# A nanobody interface on the helices of a histidine kinase

An asparagine stands beside a patch of methionine, leucine and valine side chains, edged by acidic residues, on a histidine kinase from Oceanospirillaceae. This helical surface is the target site for a nanobody (VHH) of 117 residues.

Target sequence, possibly one domain of the protein: MSQLAAHFDQEALSMLQEVMDDEFPELVDVYLRDSDQRLPLLHQAIAAESADDIRELAHSFKGASSNVSAHVLAELCFGLEKAGRDNELANVQEQLSDIEREYHQVKSLLQGMING

Starting nanobody: QVQLVESGGGLVQAGDSLRLSCAASGRSFSLLFSGWFRQAPGKERERVASIHRVTGSTDYADSVKGRFTISRDNAKRTLYLQMNTLKPEDTAVYYCAAATLTDWDYWGQGTQVTVSS

Predicted structure:
Amino acid sequence: MSQLAAHFDQEALSMLQEVMDDEFPELVDVYLRDSDQRLPLLHQAIAAESADDIRELAHSFKGASSNVSAHVLAELCFGLEKAGRDNELANVQEQLSDIEREYHQVKSLLQGMING
Amino acid sequence: QVQLVESGGGLVQAGDSLRLSCAASGRSFSLLFSGWFRQAPGKERERVASIHRVTGSTDYADSVKGRFTISRDNAKRTLYLQMNTLKPEDTAVYYCAAATLTDWDYWGQGTQVTVSS
């Protein structure tokens, strides 16, 4: 949990914090709220075997994660996006489990940075 | 609340320049992207230019590359679009927009740009 480099692009994150300044906590709050809402939708999309929904939700999660410098999570989301795009759904539950595990690390670290 | 207000539109002749401004008012915002969109009569709204608040990275529609320049003044909370070498096909209502993360959630009411030949 204390290893930002294992989960974030630290240079990008430092720049994000510097530019956002006192607005950084609000950005984190928006990101976490949106991301917490995406996870149940991803579970539903996988249960429905909806390749289109998996692709769209993973694409959005990838973009949001990149925007908070969480490059490891963004790369996992890209893998799930690709699975949906290619309609290769055999391993998507495992991919979502990896995403959830990484997201919990990202969430904990972001919350620690805003003292919340 | 976030409010976006465009200004600087008008009627000009082909080859002229215009500079559009977009003032953001209200409290602090966690907006990562700002951009200009346009909509000509009977056509869909299209993205013209965008700029990332943190990196300064810009993106332009092919039809305006080399002619239009987006910029941002963070101190004044103002977004600009410098439009050079205007063509009649640039005639449209131009909208300022902003996104927190991925979605363009905030929009101005638009300013008319008309380019006569």

All structures and binding outcomes described here are computational predictions, not observations. Numbering is sequential along each chain and follows no antibody scheme. Each step changes the parent sequence, meaning the best nanobody so far, and changes are carried forward only where stated.

## CDR1 and its neighbouring loops

Step 1 combines p.Phe29Arg, p.Leu32Phe and p.Thr100Lys. Phe29 grazes target Glu23 and Glu26, Leu32 rests against target Met20, Leu27 and Asn67, and Thr100 meets target Val30. The call for this trio is that predicted binding is down. No reliable pose emerges, and no single change can be blamed.

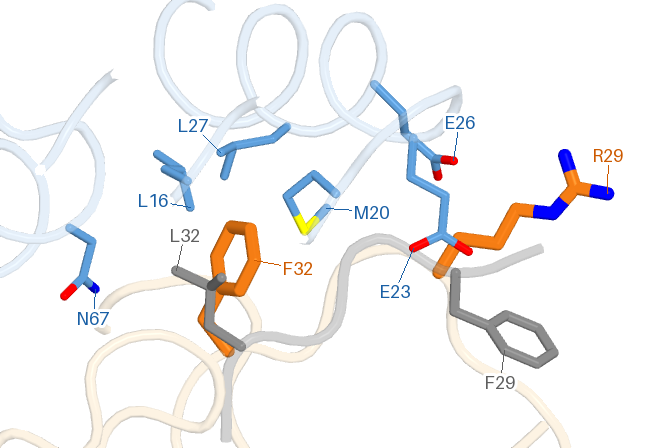
Changes p.Leu32Phe and p.Phe29Arg, old side chains gray and new ones orange, with target Leu16, Met20, Glu23, Glu26, Leu27 and Asn67 in blue. Throughout, dashed lines are the polar contacts of just the one model drawn; some don't hold up in repeat predictions, and the text doesn't count them.

Step 2 pairs p.Ser30Val with p.Arg53Trp. Ser30 touches target Glu26 and Leu27, while Arg53 lies on target Met20 and forms a salt bridge with Glu23. Against the variant, the predicted advantage goes to the parent sequence. The pose is unresolved, though losing the charge pair may contribute.

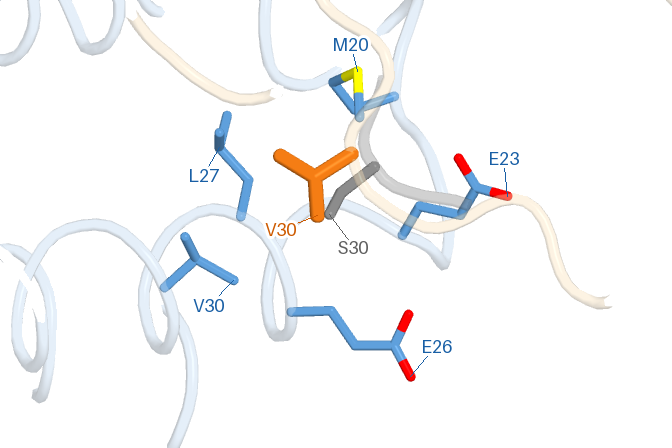
Change p.Ser30Val with target Glu23, Glu26 and Leu27.

Step 3 introduces p.Phe33Tyr and p.His52Asn, where both old residues skim target Asn67. For predicted binding, the pair is neutral. Tyr33 contacts and hydrogen-bonds to that asparagine while Asn52 has no steady partner, so the added bond brings no evident net gain.

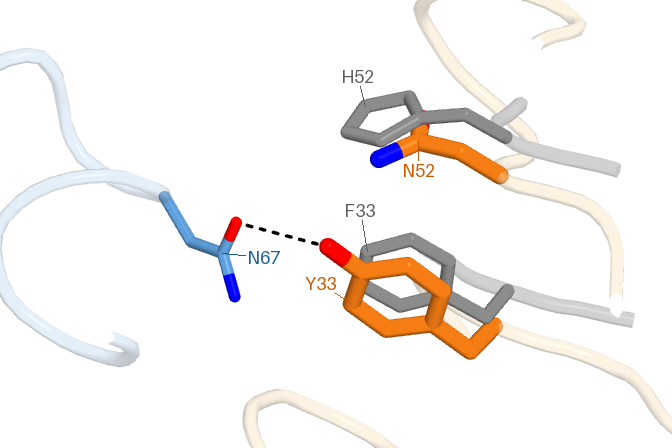
Changes p.Phe33Tyr and p.His52Asn with target Asn67.

Step 4 makes p.Leu32Val, facing target Met20, Leu27 and Asn67, and p.Thr100Ile, facing target Val30. The takeaway is that modelled binding deteriorates. The variant cannot be placed with confidence, and either change could be responsible.

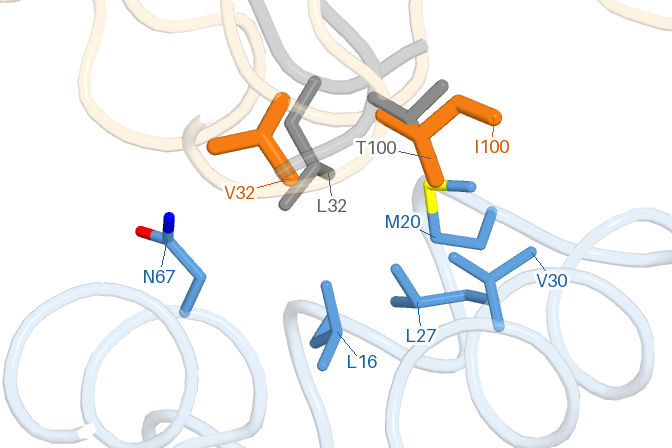
Changes p.Leu32Val and p.Thr100Ile with target Met20, Leu27, Val30 and Asn67.

Step 5, p.His52Phe, replaces a residue that brushes target Asn67. The call is that predicted binding is flat. Phe52 is equally peripheral, which may explain the result. Binder Arg53 gains contact with target Val19 and a hydrogen bond to its backbone, while binder Ser30 leaves target Glu26.

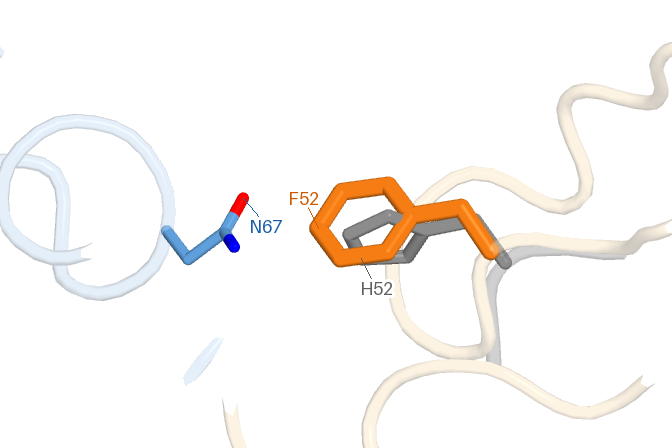
Change p.His52Phe with target Asn67.

Step 6 joins p.Leu32Ile and p.Arg53Tyr. Both old residues touch target Met20, with the leucine also reaching Leu27 and Asn67 and the arginine pairing with Glu23. The computed comparison favors the parent sequence. No dependable pose shows whether altered branching or lost charge matters more.

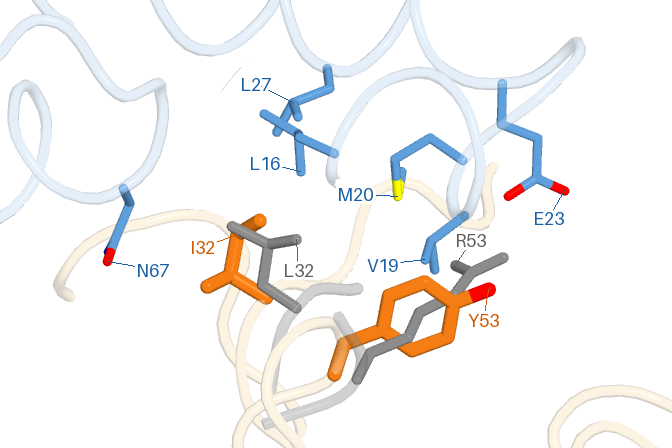
Changes p.Leu32Ile and p.Arg53Tyr with target Met20, Glu23, Leu27 and Asn67.

Step 7, p.Leu31Met, alters a residue that scarcely reaches target Met20. For expected binding, the change is neutral. Met31 stays just as marginal, probably adding little buried surface, although binder Ser30 now touches target Glu23.

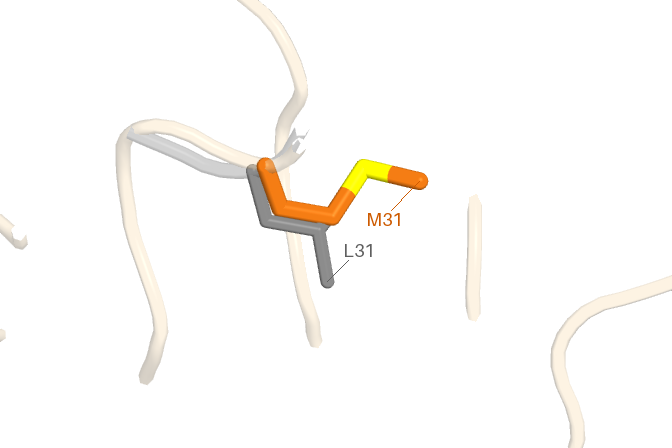
Change p.Leu31Met, with no target residue near enough to draw.

Step 8 makes p.Ser30Ala, against target Glu26 and Leu27. The takeaway is that predicted binding improves, and Ala30 enters the parent sequence. It keeps both contacts and adds target Glu23, while binder Phe29 settles onto target Glu26. A small side chain without a hydroxyl plausibly lets the loop sit closer to the helix.

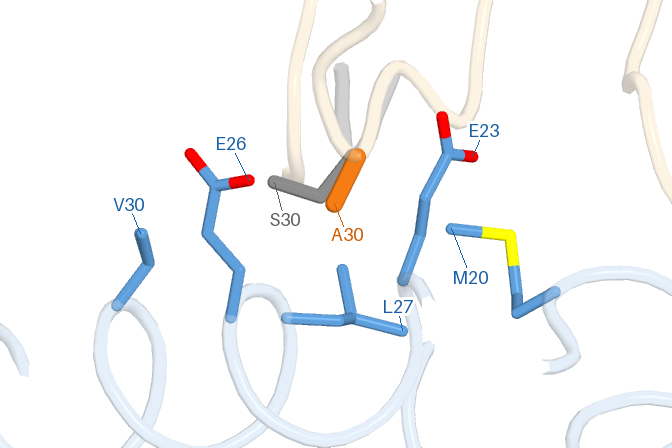
Change p.Ser30Ala with target Glu23, Glu26 and Leu27.

Step 9 combines p.Phe29Arg and p.Arg53Trp. Phe29 lies on target Glu26, and Arg53 engages target Met20 and Glu23. Predicted binding is sharply down, with no trustworthy pose. Every aromatic replacement of Arg53 accompanies a loss, consistent with a useful salt bridge, but none is tested alone.

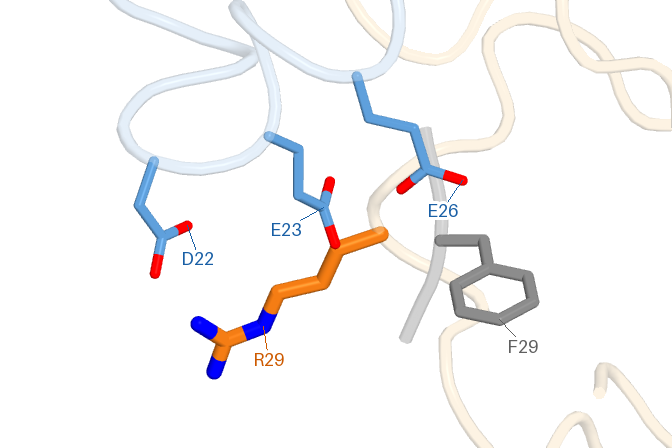
Change p.Phe29Arg, laid onto the earlier design's pose, with target Asp22, Glu23 and Glu26.

## CDR3, the hydrophobic patch and its acidic edge

Step 10 brings p.Phe29Leu, p.His52Tyr and p.Thr100Val, whose old residues respectively meet target Glu26, Asn67 (faintly) and Val30. Against the parent sequence, the predicted advantage goes to the variant, and all three changes are kept. The Leu29 backbone hydrogen-bonds to target Glu23, Tyr52 stays peripheral, Val100 rests on target Val30, and binder Arg53 gains target Val19. Valine may suit its nonpolar partner better than threonine does, but its share is not isolated.

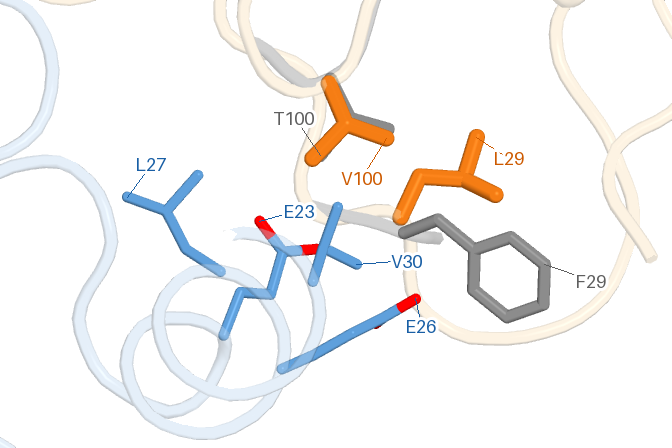
Changes p.Thr100Val and p.Phe29Leu with target Glu23, Glu26, Leu27 and Val30.

Step 11 is p.Leu101Ile. Leu101 sits against target Tyr31 and Ala64, and its backbone hydrogen-bonds to target Asn67. For modelled binding, the change is neutral. Ile101 retains these interactions and adds target Leu27 and Val30, suggesting that either isomer covers this surface adequately.

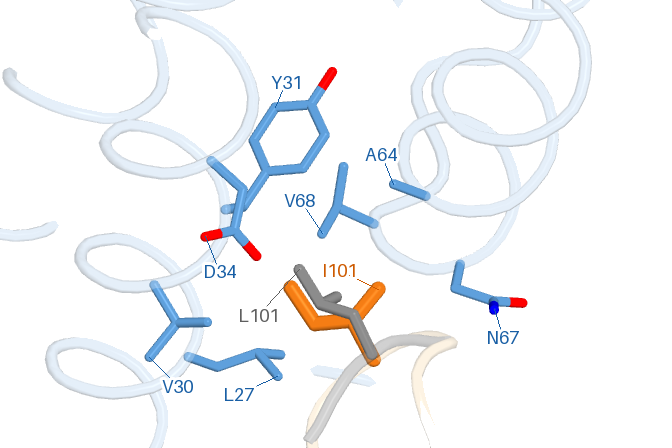
Change p.Leu101Ile with target Leu27, Val30, Tyr31, Ala64 and Asn67.

Step 12 repeats p.Leu101Ile alongside p.Leu32Ser, which replaces the leucine on target Met20, Leu27 and Asn67. The takeaway is that predicted binding deteriorates greatly. Ile101 stays engaged, but Ser32 only grazes target Met20. Since the isoleucine alone is neutral, lost hydrophobic packing at binder position 32 is the likely cause.

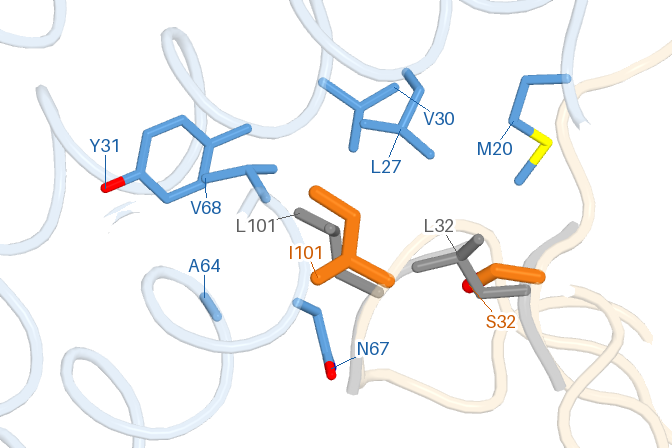
Changes p.Leu101Ile and p.Leu32Ser with target Met20, Leu27, Tyr31, Ala64 and Asn67.

Step 13 applies p.Leu32Arg alone to the same contacts. The call is that computed binding is steeply down, and the pose becomes uncertain. A long, charged side chain probably fits poorly against this largely nonpolar patch.

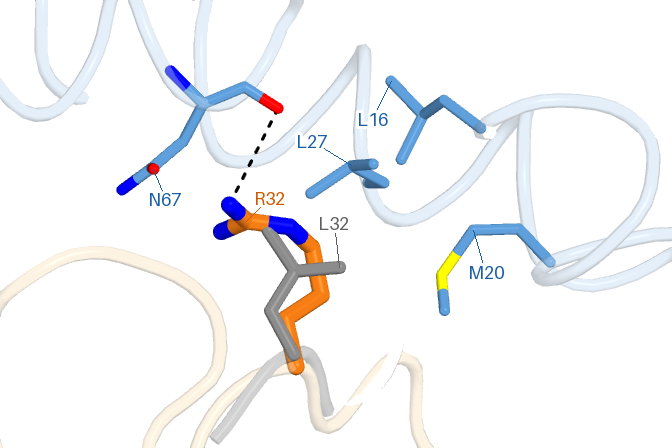
Change p.Leu32Arg with target Leu16, Met20, Leu27 and Asn67.

Step 14, p.Ser28Arg, replaces a serine hydrogen-bonded to target Glu23. Variant and parent sequence tie in predicted binding. Arg28 lies along target Glu23 and forms salt bridges with it and Asp22. The cost of desolvating and ordering a flexible arginine may offset those bridges.

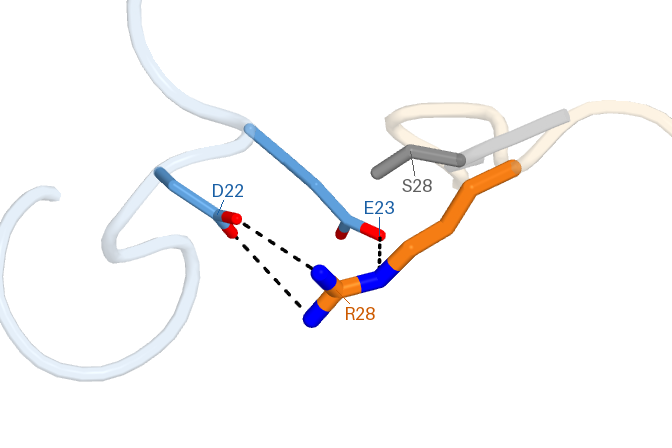
Change p.Ser28Arg with target Asp22 and Glu23.

Step 15 makes p.Val100Trp, at the contact with target Val30. For predicted binding, the change is detrimental. Trp100 spreads across target Glu26, Leu27 and Val30, but binder Val54 loses target Val19 and binder Thr102 loses target Ala64. The bulky ring may shift the nanobody away from contacts elsewhere.

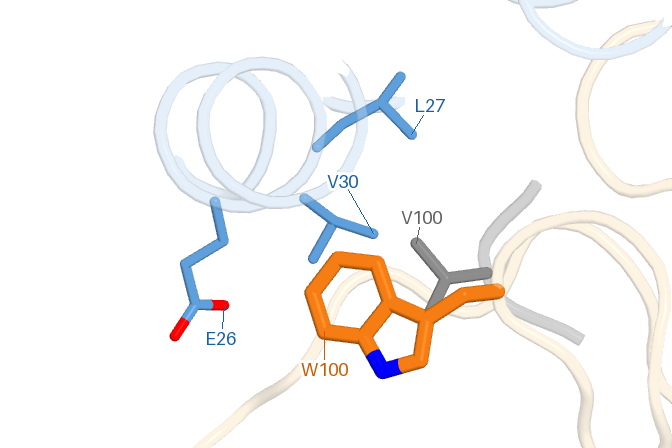
Change p.Val100Trp with target Glu26, Leu27 and Val30.

## The loops around target Met20 and Asn67

Step 16 couples p.Leu31Phe with p.Leu32Tyr. Leu31 skims target Met20, while Leu32 contacts target Met20, Leu27 and Asn67. The takeaway is that expected binding deteriorates severely, leaving no reliable pose. Losses with every other replacement of Leu32 cast suspicion on the tyrosine.

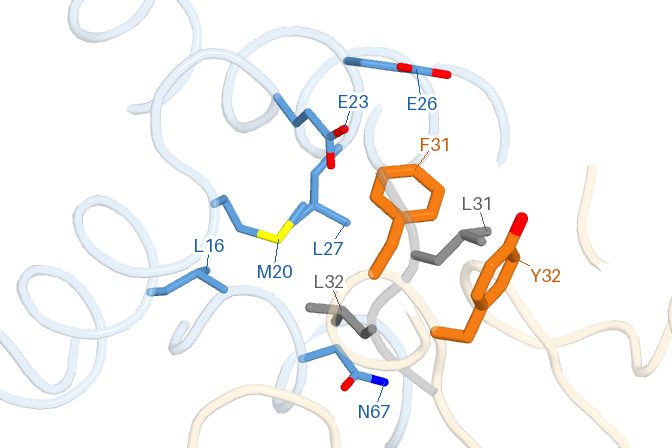
Changes p.Leu32Tyr and p.Leu31Phe with target Met20, Leu27 and Asn67.

Step 17 combines p.Leu31Gln, at the fringe of target Met20, with p.Leu101Ile, facing target Tyr31, Ala64 and Asn67. Predicted binding is up, and both changes join the parent sequence. Gln31 remains marginal, Ile101 adds target Leu27, and binder Val54 loses target Leu16. With the isoleucine neutral alone, these contacts do not explain the gain.

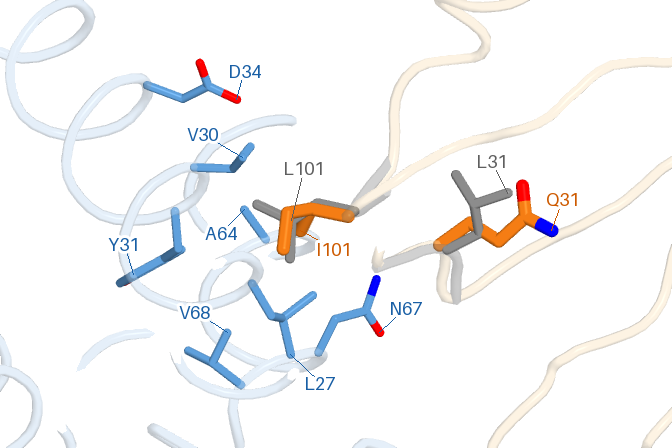
Changes p.Leu101Ile and p.Leu31Gln with target Leu27, Tyr31, Ala64 and Asn67.

Step 18 makes p.Leu29Phe and p.Gln31Phe. In this parent sequence, Leu29 only brushes target Glu23 and Glu26, and Gln31 skims target Met20. The predicted advantage goes to the variant, and both changes are kept. The restored Phe29 hydrogen-bonds through its backbone to target Glu23, while Phe31 stays peripheral. However, binder Leu32 and Arg53 lose their packing against target Met20, and binder Asp103 nears the like-charged target Asp34, so the contacts offer no clear explanation.

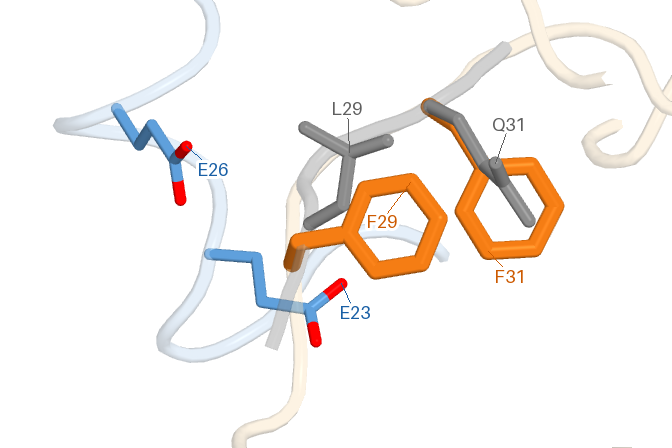
Changes p.Leu29Phe and p.Gln31Phe with target Glu23 and Glu26.

Step 19, p.Phe33Asn, replaces a ring that now rests on target Asn67. For predicted binding, the change is strongly detrimental, and the pose is undetermined. Together with the tolerated tyrosine of step 3, this suggests that an aromatic ring supports either the contact or the loop's shape.

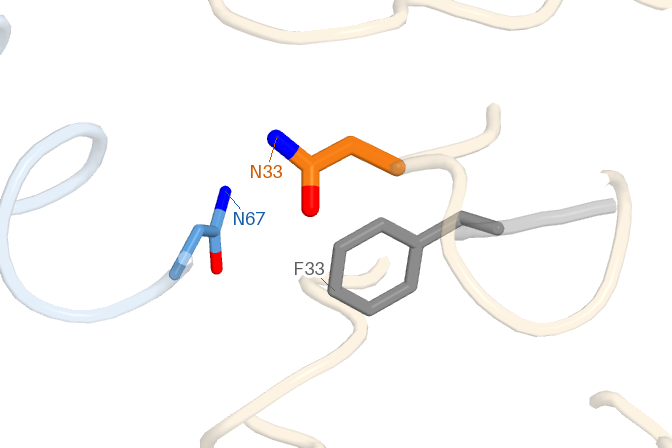
Change p.Phe33Asn with target Asn67.

## The whole interface

The best design is that of step 18, with predicted binding far better than the start and a confidently modelled interface. It carries p.Ser30Ala, p.Leu31Phe, p.His52Tyr, p.Thr100Val and p.Leu101Ile.

Final nanobody: QVQLVESGGGLVQAGDSLRLSCAASGRSFAFLFSGWFRQAPGKERERVASIYRVTGSTDYADSVKGRFTISRDNAKRTLYLQMNTLKPEDTAVYYCAAAVITDWDYWGQGTQVTVSS

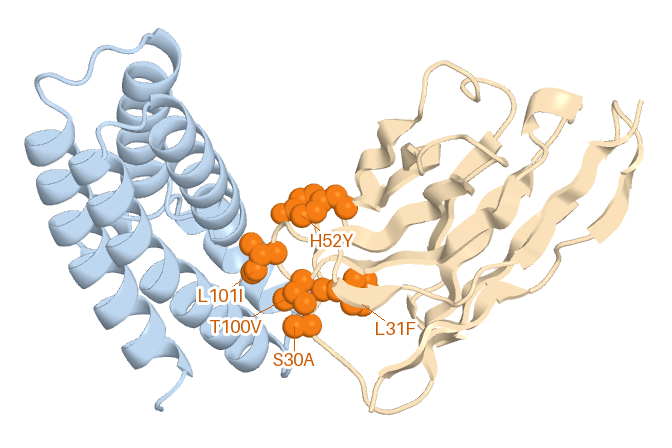
The final complex, with the target pale blue, the binder pale orange and side chains that differ from the start as orange spheres.

The predictions favor a binder with a closely fitted hydrophobic centre: leucine at 32 against target Leu27 and Asn67, alanine at 30 against target Glu26 and Leu27, and an aromatic ring at 33 beside target Asn67. In CDR3, they favor a compact residue such as valine at 100, and isoleucine or leucine at 101, whose backbone bonds to target Asn67. Binder Val54 and Thr102 extend the contact surface but are never varied.

At the acidic edge, the final model pairs binder Arg53 with target Glu23 and the unvaried binder Arg27 with target Glu26, whereas an extra arginine at 28 brings no predicted gain. Binder positions 31 and 52 accept varied side chains. The predictions argue against polar or charged residues at 32, asparagine at 33 and tryptophan at 100. They also disfavor other replacements of Leu32, aromatics at 53 and arginine at 29, although that evidence comes only from combined changes.